How do you hold on to a protein surface where aliphatic side chains lie among charged ones? A binder has to cover the nonpolar groups closely enough to displace water, yet leave each charge either solvated or paired. That is the problem posed by a mostly helical site on an ATP-cone domain-containing protein from Anaerococcus.

Target sequence: MTKLSTEIKKYLDENKLSLDDIRSDLATLDVDLVGEMLEDKENTYVIKRSGSVEKFSKDKIERSIKNAAGDEKAAMNTSDLAIIVDDVLDTLDSDPRKVYKTSEIKNYIKDSLLKEGYSKVYDSFISYIKED

Starting minibinder, 92 residues long: GTSKEEVQEILQMLKEILLELAETEEQRQDVLDYMNAQQEKYGKIKQPVPRPGMIEVLLQILMRFRNFSDEAQDQIKMGIVLLIEKYIPANQ

The two are predicted to dock like this:
């Protein structure tokens, strides 16, 4: 059985490529593979760092904010959460994709919290997402 | 789908390149533990693995070893692309 490292070198040599030449194509491989797994064309999905795949839902955005807010979660009522959810959904709709990384969604939440002026929740949120 | 024999070939080839890329004994042992468990799991299957399932296996391996260096991850990724082309072609 031929070694995979030998097959990689052979492929690159035959096409006059280095790994540097294709690094940008390889950078999205995780998202591309999730897209190939999915048969459902109507839903949007989120891939976690573990490789787990979940359907996107606005309820998960709300839970993410509440989990990250800790003691500050009482500062956001239902209307406040809806504002953030709507901002995130607007961002997703502006560049619609089948699959997003959890880190992308969390960045969109972070940006919305800052834009809308939820500074205490924002501070808690940025500390929380560094560990995920 | 991907036959049991093909899954074992894929897992063995990935195990070998992961062992080549491991820089520490801890990384080497992690590769052995994880990949041996995968080989055992897929040694018990009675039906070929459908394409989405096989893609999921490859994704899980990619994510398991994301702590390897950037250069090593590029090689793992390229290896996965080549294995998909050879063993897991799109439907015809």
């Amino acid at each position: 059985m031929t070694k995979l490292s030998t097959e990689i070198k052979k492929y690159l040599d035959e096409n006059k490529l280095s790994l540097d030449d294709i690094r940008s194509d390889l950078a999205t491989l995780d998202v591309d593979l999730v897209g190939e797994m999915l048969e459902d064309k109507e839903n949007t999905y989120v891939i976690k760092r573990s490789g787990s795949v979940e359907k996107f839902s606005k309820d998960k955005i709300e839970r993410s904010i509440k989990n990250a807010a800790g003691d500050e979660k009482a500062a956001m009522n239902t209307s406040d959460l809806a504002i953030i959810v709507d901002d995130v959904l607007d961002t997703l709709d502006s560049d619609p994709r089948k699959v997003y990384k959890t880190s992308e969604i969390k960045n969109y939440i972070k940006d919305s919290l800052l834009k809308e002026g939820y500074s205490k929740v924002y501070d808690s949120f940025i500390s929380y997402i560094k560990e995920d | 789908g991907t036959s049991k024999e093909e899954v074992q070939e894929i897992l063995q080839m990935l195990k070998e390149i992961l062992l080549e890329l491991a820089e520490t004994e801890e990384q080497r042992q992690d590769v052995l533990d994880y990949m041996n468990a995968q080989q055992e799991k897929y040694g018990k299957i009675k039906q070929p693995v459908p394409r989405p399932g096989m893609i999921e296996v490859l994704l899980q391996i990619l994510m398991r070893f994301r702590n390897f260096s950037d250069e090593a991850q590029d090689q793992i990724k390229m290896g996965i692309v080549l294995l998909i082309e050879k063993y897991i072609p799109a439907n015809q």

All structures and binding outcomes here are computed predictions, and none has been measured in an experiment. Each step mutates the reference, meaning the best design so far, and is compared with it. The starting minibinder is the first reference.

Step 1 makes the mutation D74H in the binder's fourth helix, where Asp74 forms a salt bridge with the target's Arg23. Predicted affinity falls sharply, and the model cannot place the variant with confidence. The charge pair is gone, but that need not be the cause: the rigid, polar imidazole ring may itself suit this spot poorly.

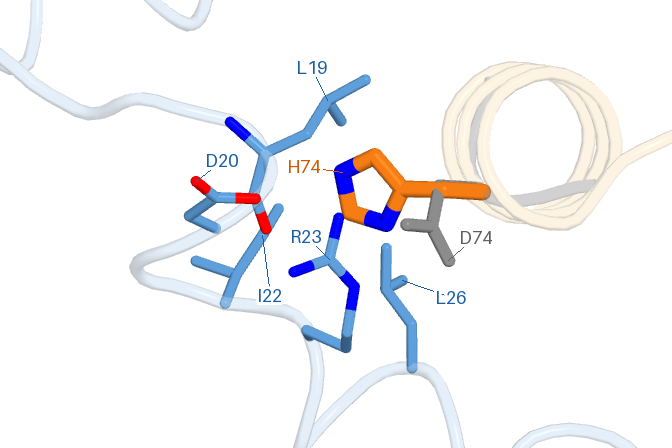
D74H laid onto the reference pose, with the old side chain gray, the new one orange, and target residues including Leu19, Arg23 and Leu26 blue. The close-ups each come from a single predicted structure, whose polar contacts are dashed; the text goes by what most predictions agree on, which may be fewer bonds.

In step 2, L83I alters a fourth-helix leucine that rests against the target's Leu4. The modelled interaction gets weaker. Ile83 still meets Leu4, and the binder's Leu59 adds a contact with target Val34, so the contacts alone do not explain the loss.

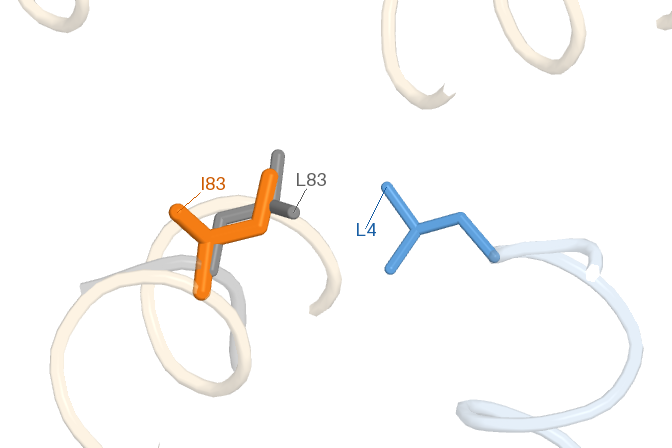
L83I beside the target's Leu4.

Step 3, R51N, moves to the third helix, where Arg51 pairs with the target's Glu36. By the model, this variant is far less likely to bind, and no reliable arrangement of the complex emerges. Asparagine is short and uncharged, so it probably cannot replace arginine's long reach toward the carboxylate.

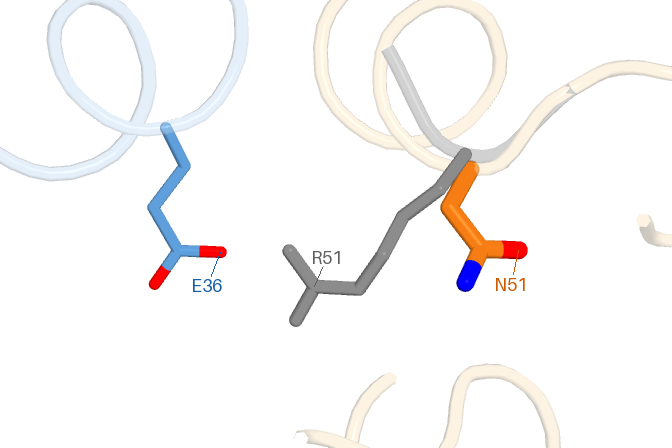
R51N laid onto the reference pose, with the target's Glu36.

Step 4 combines two mutations, I17L/Q75M. Ile17, in the first helix, touches the target's Leu4, while Gln75, in the fourth, lies against its Leu19. The pair is predicted to be neutral and is not kept. Leu17 extends to target Ser5 and Ile8, Met75 also reaches Ile8, and the binder's Leu14 settles against Leu4. Meanwhile binder Met78 leaves Leu19 and binder Arg66 loses its packing with target Arg49, so gains and losses may cancel.

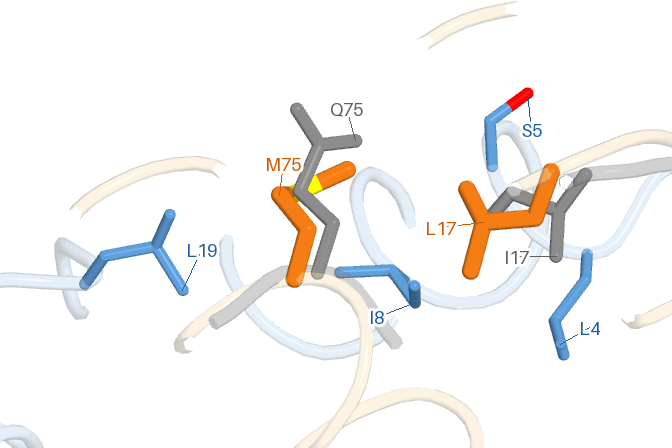
I17L/Q75M with the target's Leu4, Ser5, Ile8 and Leu19.

Step 5 is M63V. From the third helix, Met63 lies across the target's Arg49, Ser50 and Gly51. The mutation is computed to be unfavorable. Val63 has no lasting contact with the target, although binder Leu59 picks up target Val34. Valine is presumably too short to span the gap that methionine crosses.

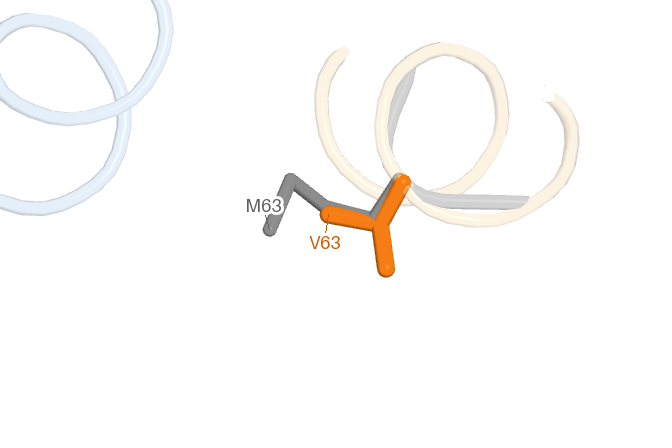
M63V, with the reference binder laid onto the variant's pose and no target residue near enough to draw.

In step 6, E9K/L62P changes Glu9, a first-helix residue with no regular partner on the target, and Leu62, which meets target Leu29 and Asp30 from the third helix. Predicted affinity falls, and the binding geometry becomes uncertain. Proline lacks the backbone NH that a helix uses for hydrogen bonding, making it the likelier culprit, but the charge reversal is not tested separately.

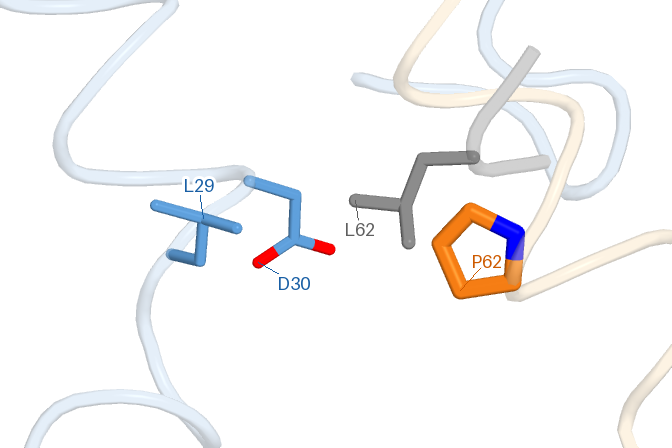
L62P next to the target's Leu29 and Asp30.

Step 7 introduces L14W in the first helix, where Leu14 only grazes the target's Leu4. The change is predicted to be deleterious, and the model settles on no clear placement. A light contact does not imply spare room: the large indole may crowd either the target or the binder's own helices.

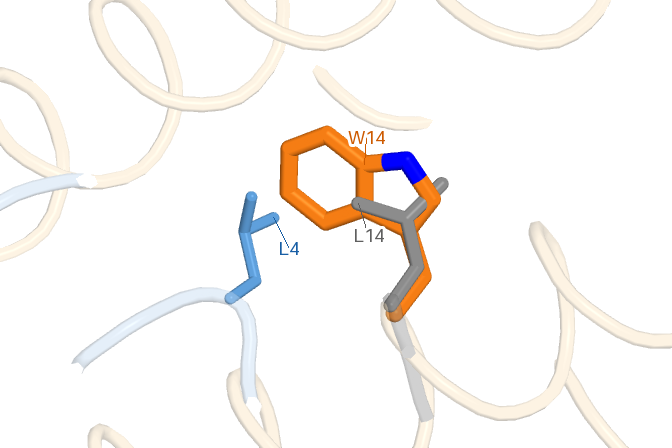
L14W near the target's Leu4.

Step 8 tries M13W/E56M. Met13 of the first helix contacts target Lys3 and Leu4, and Glu56 of the third leans on target Met37. The modelled interaction gets much weaker, leaving no trustworthy structure to inspect. Tryptophan may be too bulky, or the glutamate's charge may be useful, and the two effects cannot be separated.

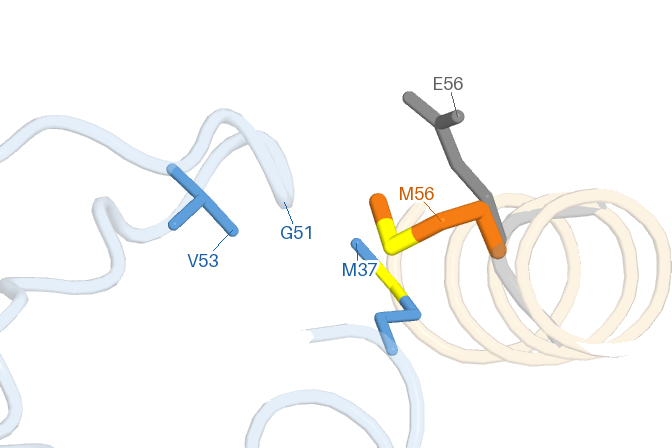
E56M laid onto the reference pose, with the target's Met37, Gly51 and Val53.

Step 9, I84T, concerns a fourth-helix isoleucine that just brushes the target's Leu33. It is computed to be strongly unfavorable, and the binder's position is left in doubt. So faint a contact hardly explains so large a loss. Ile84 may help pack the binder itself, a job for which the smaller, polar threonine is poorly suited.

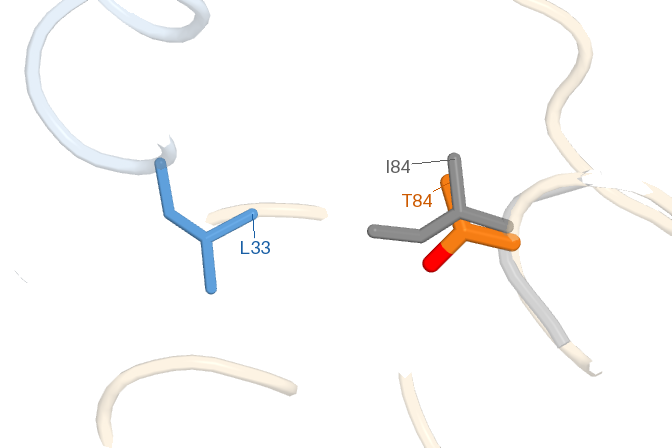
I84T laid onto the reference pose, with the target's Leu33.

Step 10 applies I17L/I55Y, still to the starting design. Ile17 touches the target's Leu4, and Ile55, in the third helix, sits on its Leu33 and Met37. Predicted affinity rises, and both mutations enter the reference. Leu17 spans target Leu4, Ser5 and Ile8, while Tyr55 keeps its predecessor's partners and adds Glu36. Binder Leu14 gains Leu4, and binder Leu59 loses target Ile47. The broad aromatic ring plausibly covers the target helix better, since I17L is also part of the neutral pair in step 4, but neither mutation is tested alone.

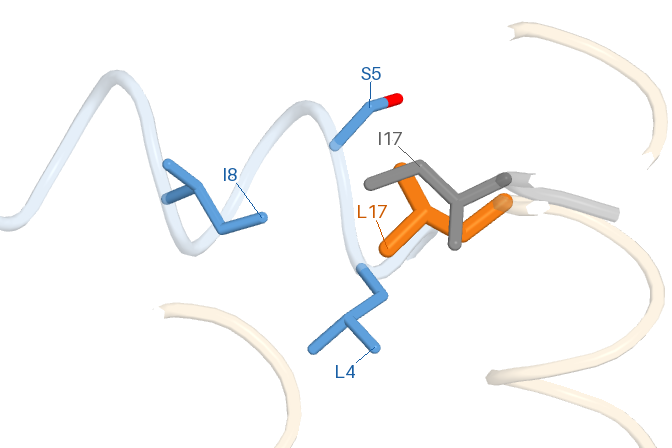
I17L against the target's Leu4, Ser5 and Ile8.

In step 11, Y55R/Q75I replaces the tyrosine lying over target Leu33, Glu36 and Met37, along with the glutamine beside target Leu19. The model finds this variant less likely to bind. Arg55 hydrogen-bonds to the target backbone at Asp32 and Leu33 and still touches Leu33, but gives up Glu36 and Met37. Ile75 keeps Leu19, and binder Leu62 loses target Leu29. The hydrogen bonds may not repay the lost packing, though Q75I could share the blame.

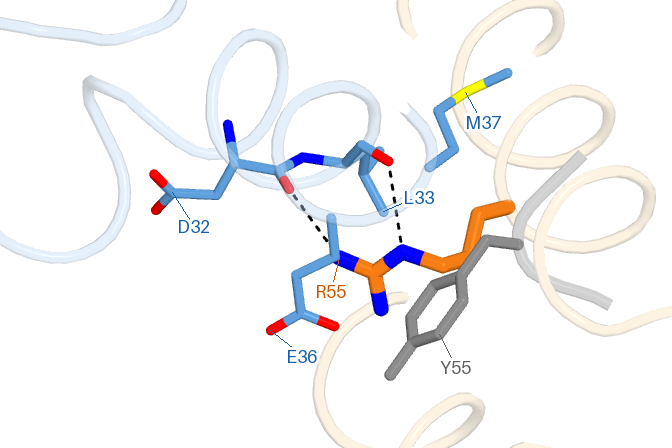
Y55R with the target's Asp32, Leu33, Glu36 and Met37.

Step 12 makes the single mutation Y55K, again replacing the ring that covers target Leu33, Glu36 and Met37. Predicted affinity drops steeply, and the complex cannot be modelled with confidence. Although Glu36 offers an opposite charge, this position seems to need nonpolar surface more than it needs a cation.

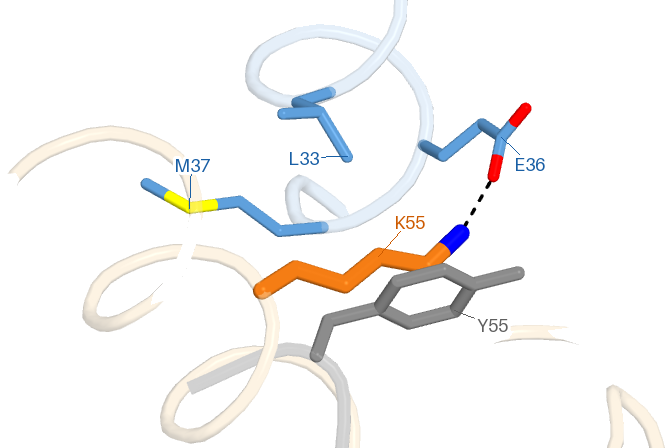
Y55K with the target's Leu33, Glu36 and Met37.

Step 13 turns to the fourth helix with M78L. In the reference, Met78 nestles among the target's Ile8, Tyr11 and Ile22. The mutation is predicted to be beneficial and is carried forward. Leu78 keeps those neighbors and adds target Leu12. Its forked tip may fill this hydrophobic hollow better, and it has less flexibility to lose on binding.

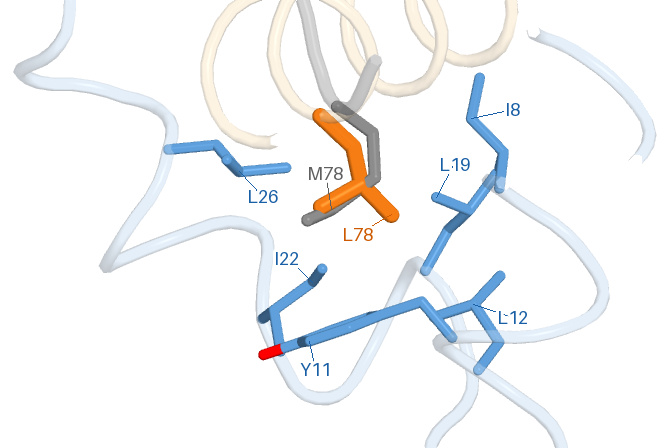
M78L among target residues including Ile8, Tyr11, Leu12 and Ile22.

Step 14, L78I, puts an isomer in place of the leucine touching target Ile8, Tyr11, Leu12 and Ile22. The modelled interaction weakens. Ile78 retains the other contacts but trades Tyr11 for target Leu26. Since the two side chains are the same size, the difference probably lies in how isoleucine's particular shape sits in the hollow.

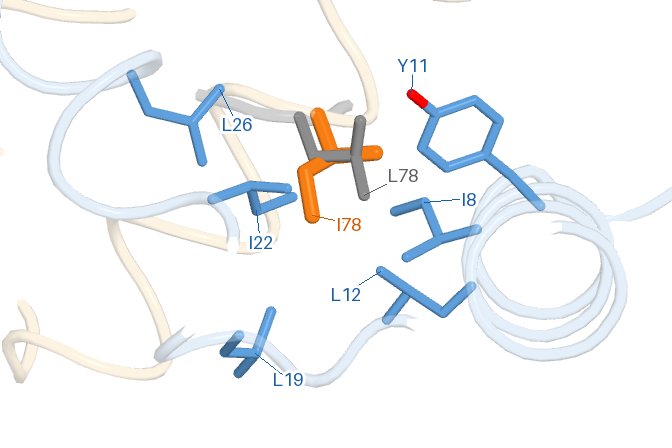
L78I among target residues including Ile8, Tyr11, Leu12, Ile22 and Leu26.

Step 15 tests E16L at a first-helix glutamate that makes no persistent contact with the target. Predicted affinity is essentially unchanged, and the reference stands. Leu16 finds no steady partner either, which suggests that added hydrophobicity does little without a surface to meet.

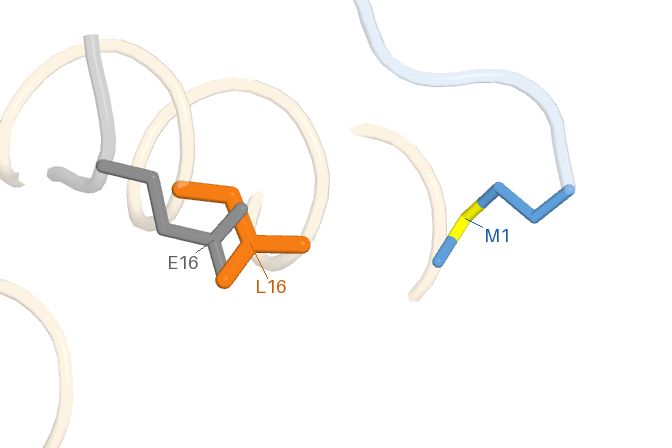
E16L with the target's Met1.

Step 16 makes L59Y in the third helix, where Leu59 contacts the target's Asp30, Leu33 and Val34. The change is computed to be favorable and joins the reference. Tyr59 preserves those contacts, extends to target Met37, Gly51 and Val53, and hydrogen-bonds to the backbone of Gly51. The binder's Arg66 also gains a hydrogen bond to the backbone of target Ser50. Tyrosine appears to suit this junction of helix and strand by offering both a ring to pack and a hydroxyl to pair.

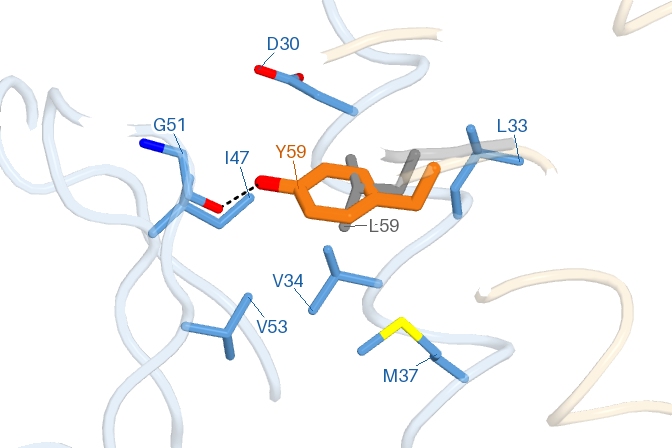
L59Y amid target residues including Asp30, Leu33, Val34, Met37, Gly51 and Val53.

In step 17, L78V shortens the leucine that meets target Ile8, Tyr11, Leu12 and Ile22. By the model, the variant is about as likely to bind as the reference, so Leu78 stays. Val78 touches only Ile8, and the contacts do not explain why that costs so little. Valine, like isoleucine, branches at the beta carbon, so branching alone is unlikely to account for step 14, although the reference has since acquired Tyr59.

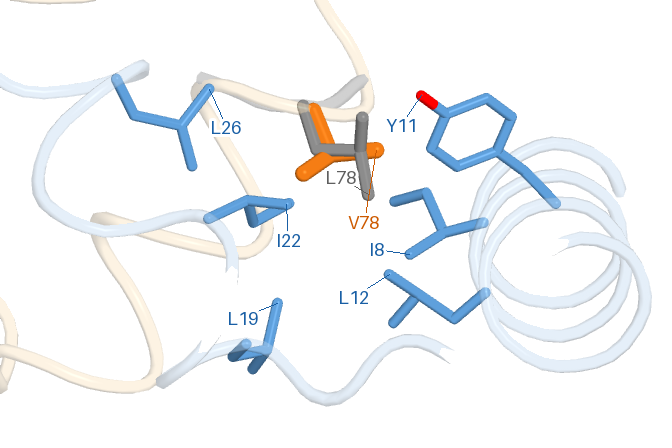
L78V among target residues including Ile8, Tyr11, Leu12 and Ile22.

Step 18 is D74L. Here Asp74 lies against the target's Leu19 and Arg23 and forms a salt bridge with the latter. The mutation is predicted to be neutral and is not adopted. Leu74 touches both residues without the charge pair, while binder Glu16 and Glu20 gain contact with target Thr2, Glu20 with a hydrogen bond. Packing may make up for the salt bridge, which suggests that the trouble in step 1 lies with histidine itself.

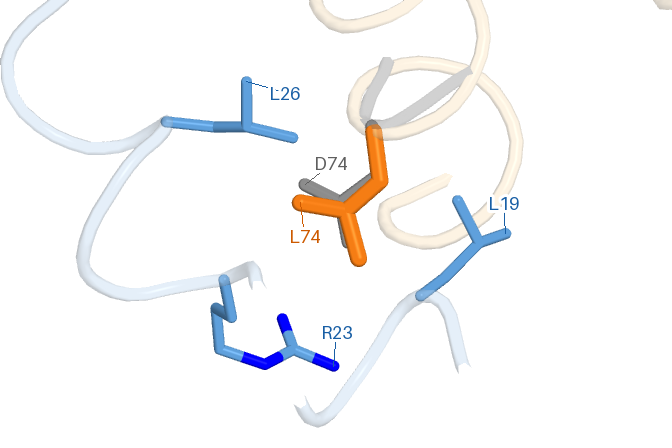
D74L with the target's Leu19, Arg23 and Leu26.

The best design of the series carries I17L/I55Y/L59Y/M78L. Its predicted affinity is far higher than that of the start, and its interface is modelled with confidence.

Final sequence: GTSKEEVQEILQMLKELLLELAETEEQRQDVLDYMNAQQEKYGKIKQPVPRPGMYEVLYQILMRFRNFSDEAQDQIKLGIVLLIEKYIPANQ

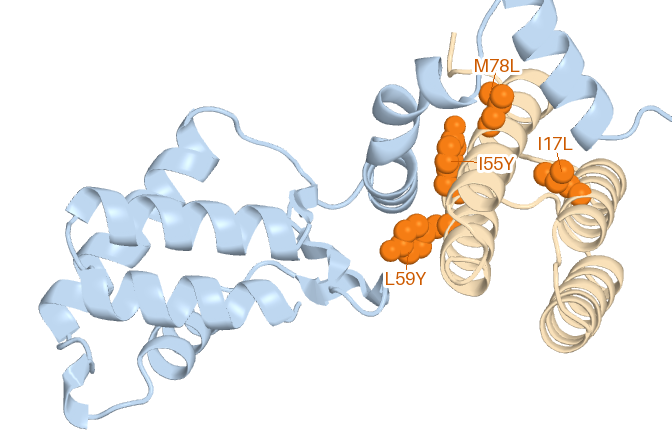
The whole final complex, with the target pale blue, the binder pale orange, and the side chains that differ from the start as orange spheres.

For this target, the predictions favor a broad hydrophobic face with polar groups at its edges. On the binder's third helix they favor tyrosines at 55 and 59, covering target Leu33 and Met37, with Tyr59 also bonding to the backbone of Gly51. Alongside them, Leu62 meets target Leu29, position 63 does better with long methionine than with valine, and Arg51 pairs with target Glu36 and Glu39. On the fourth helix, leucine at 78 suits the hollow formed by target Ile8, Tyr11, Leu12 and Ile22, with valine tolerated, while position 74 accepts aspartate or leucine against target Arg23. Binder leucines at 14, 17 and 83 join Met13 around target Leu4, although the benefits of Leu17 and Tyr55 are seen only together.

The predictions argue against a cation at 55, asparagine at 51, histidine at 74, isoleucine at 78 or 83, threonine at 84 and tryptophan at 14. Tryptophan at 13 and proline at 62 are also suspect, though each appears only with a second mutation. Overall, the model favors side chains that keep their existing packing and extend it onto neighboring target surface.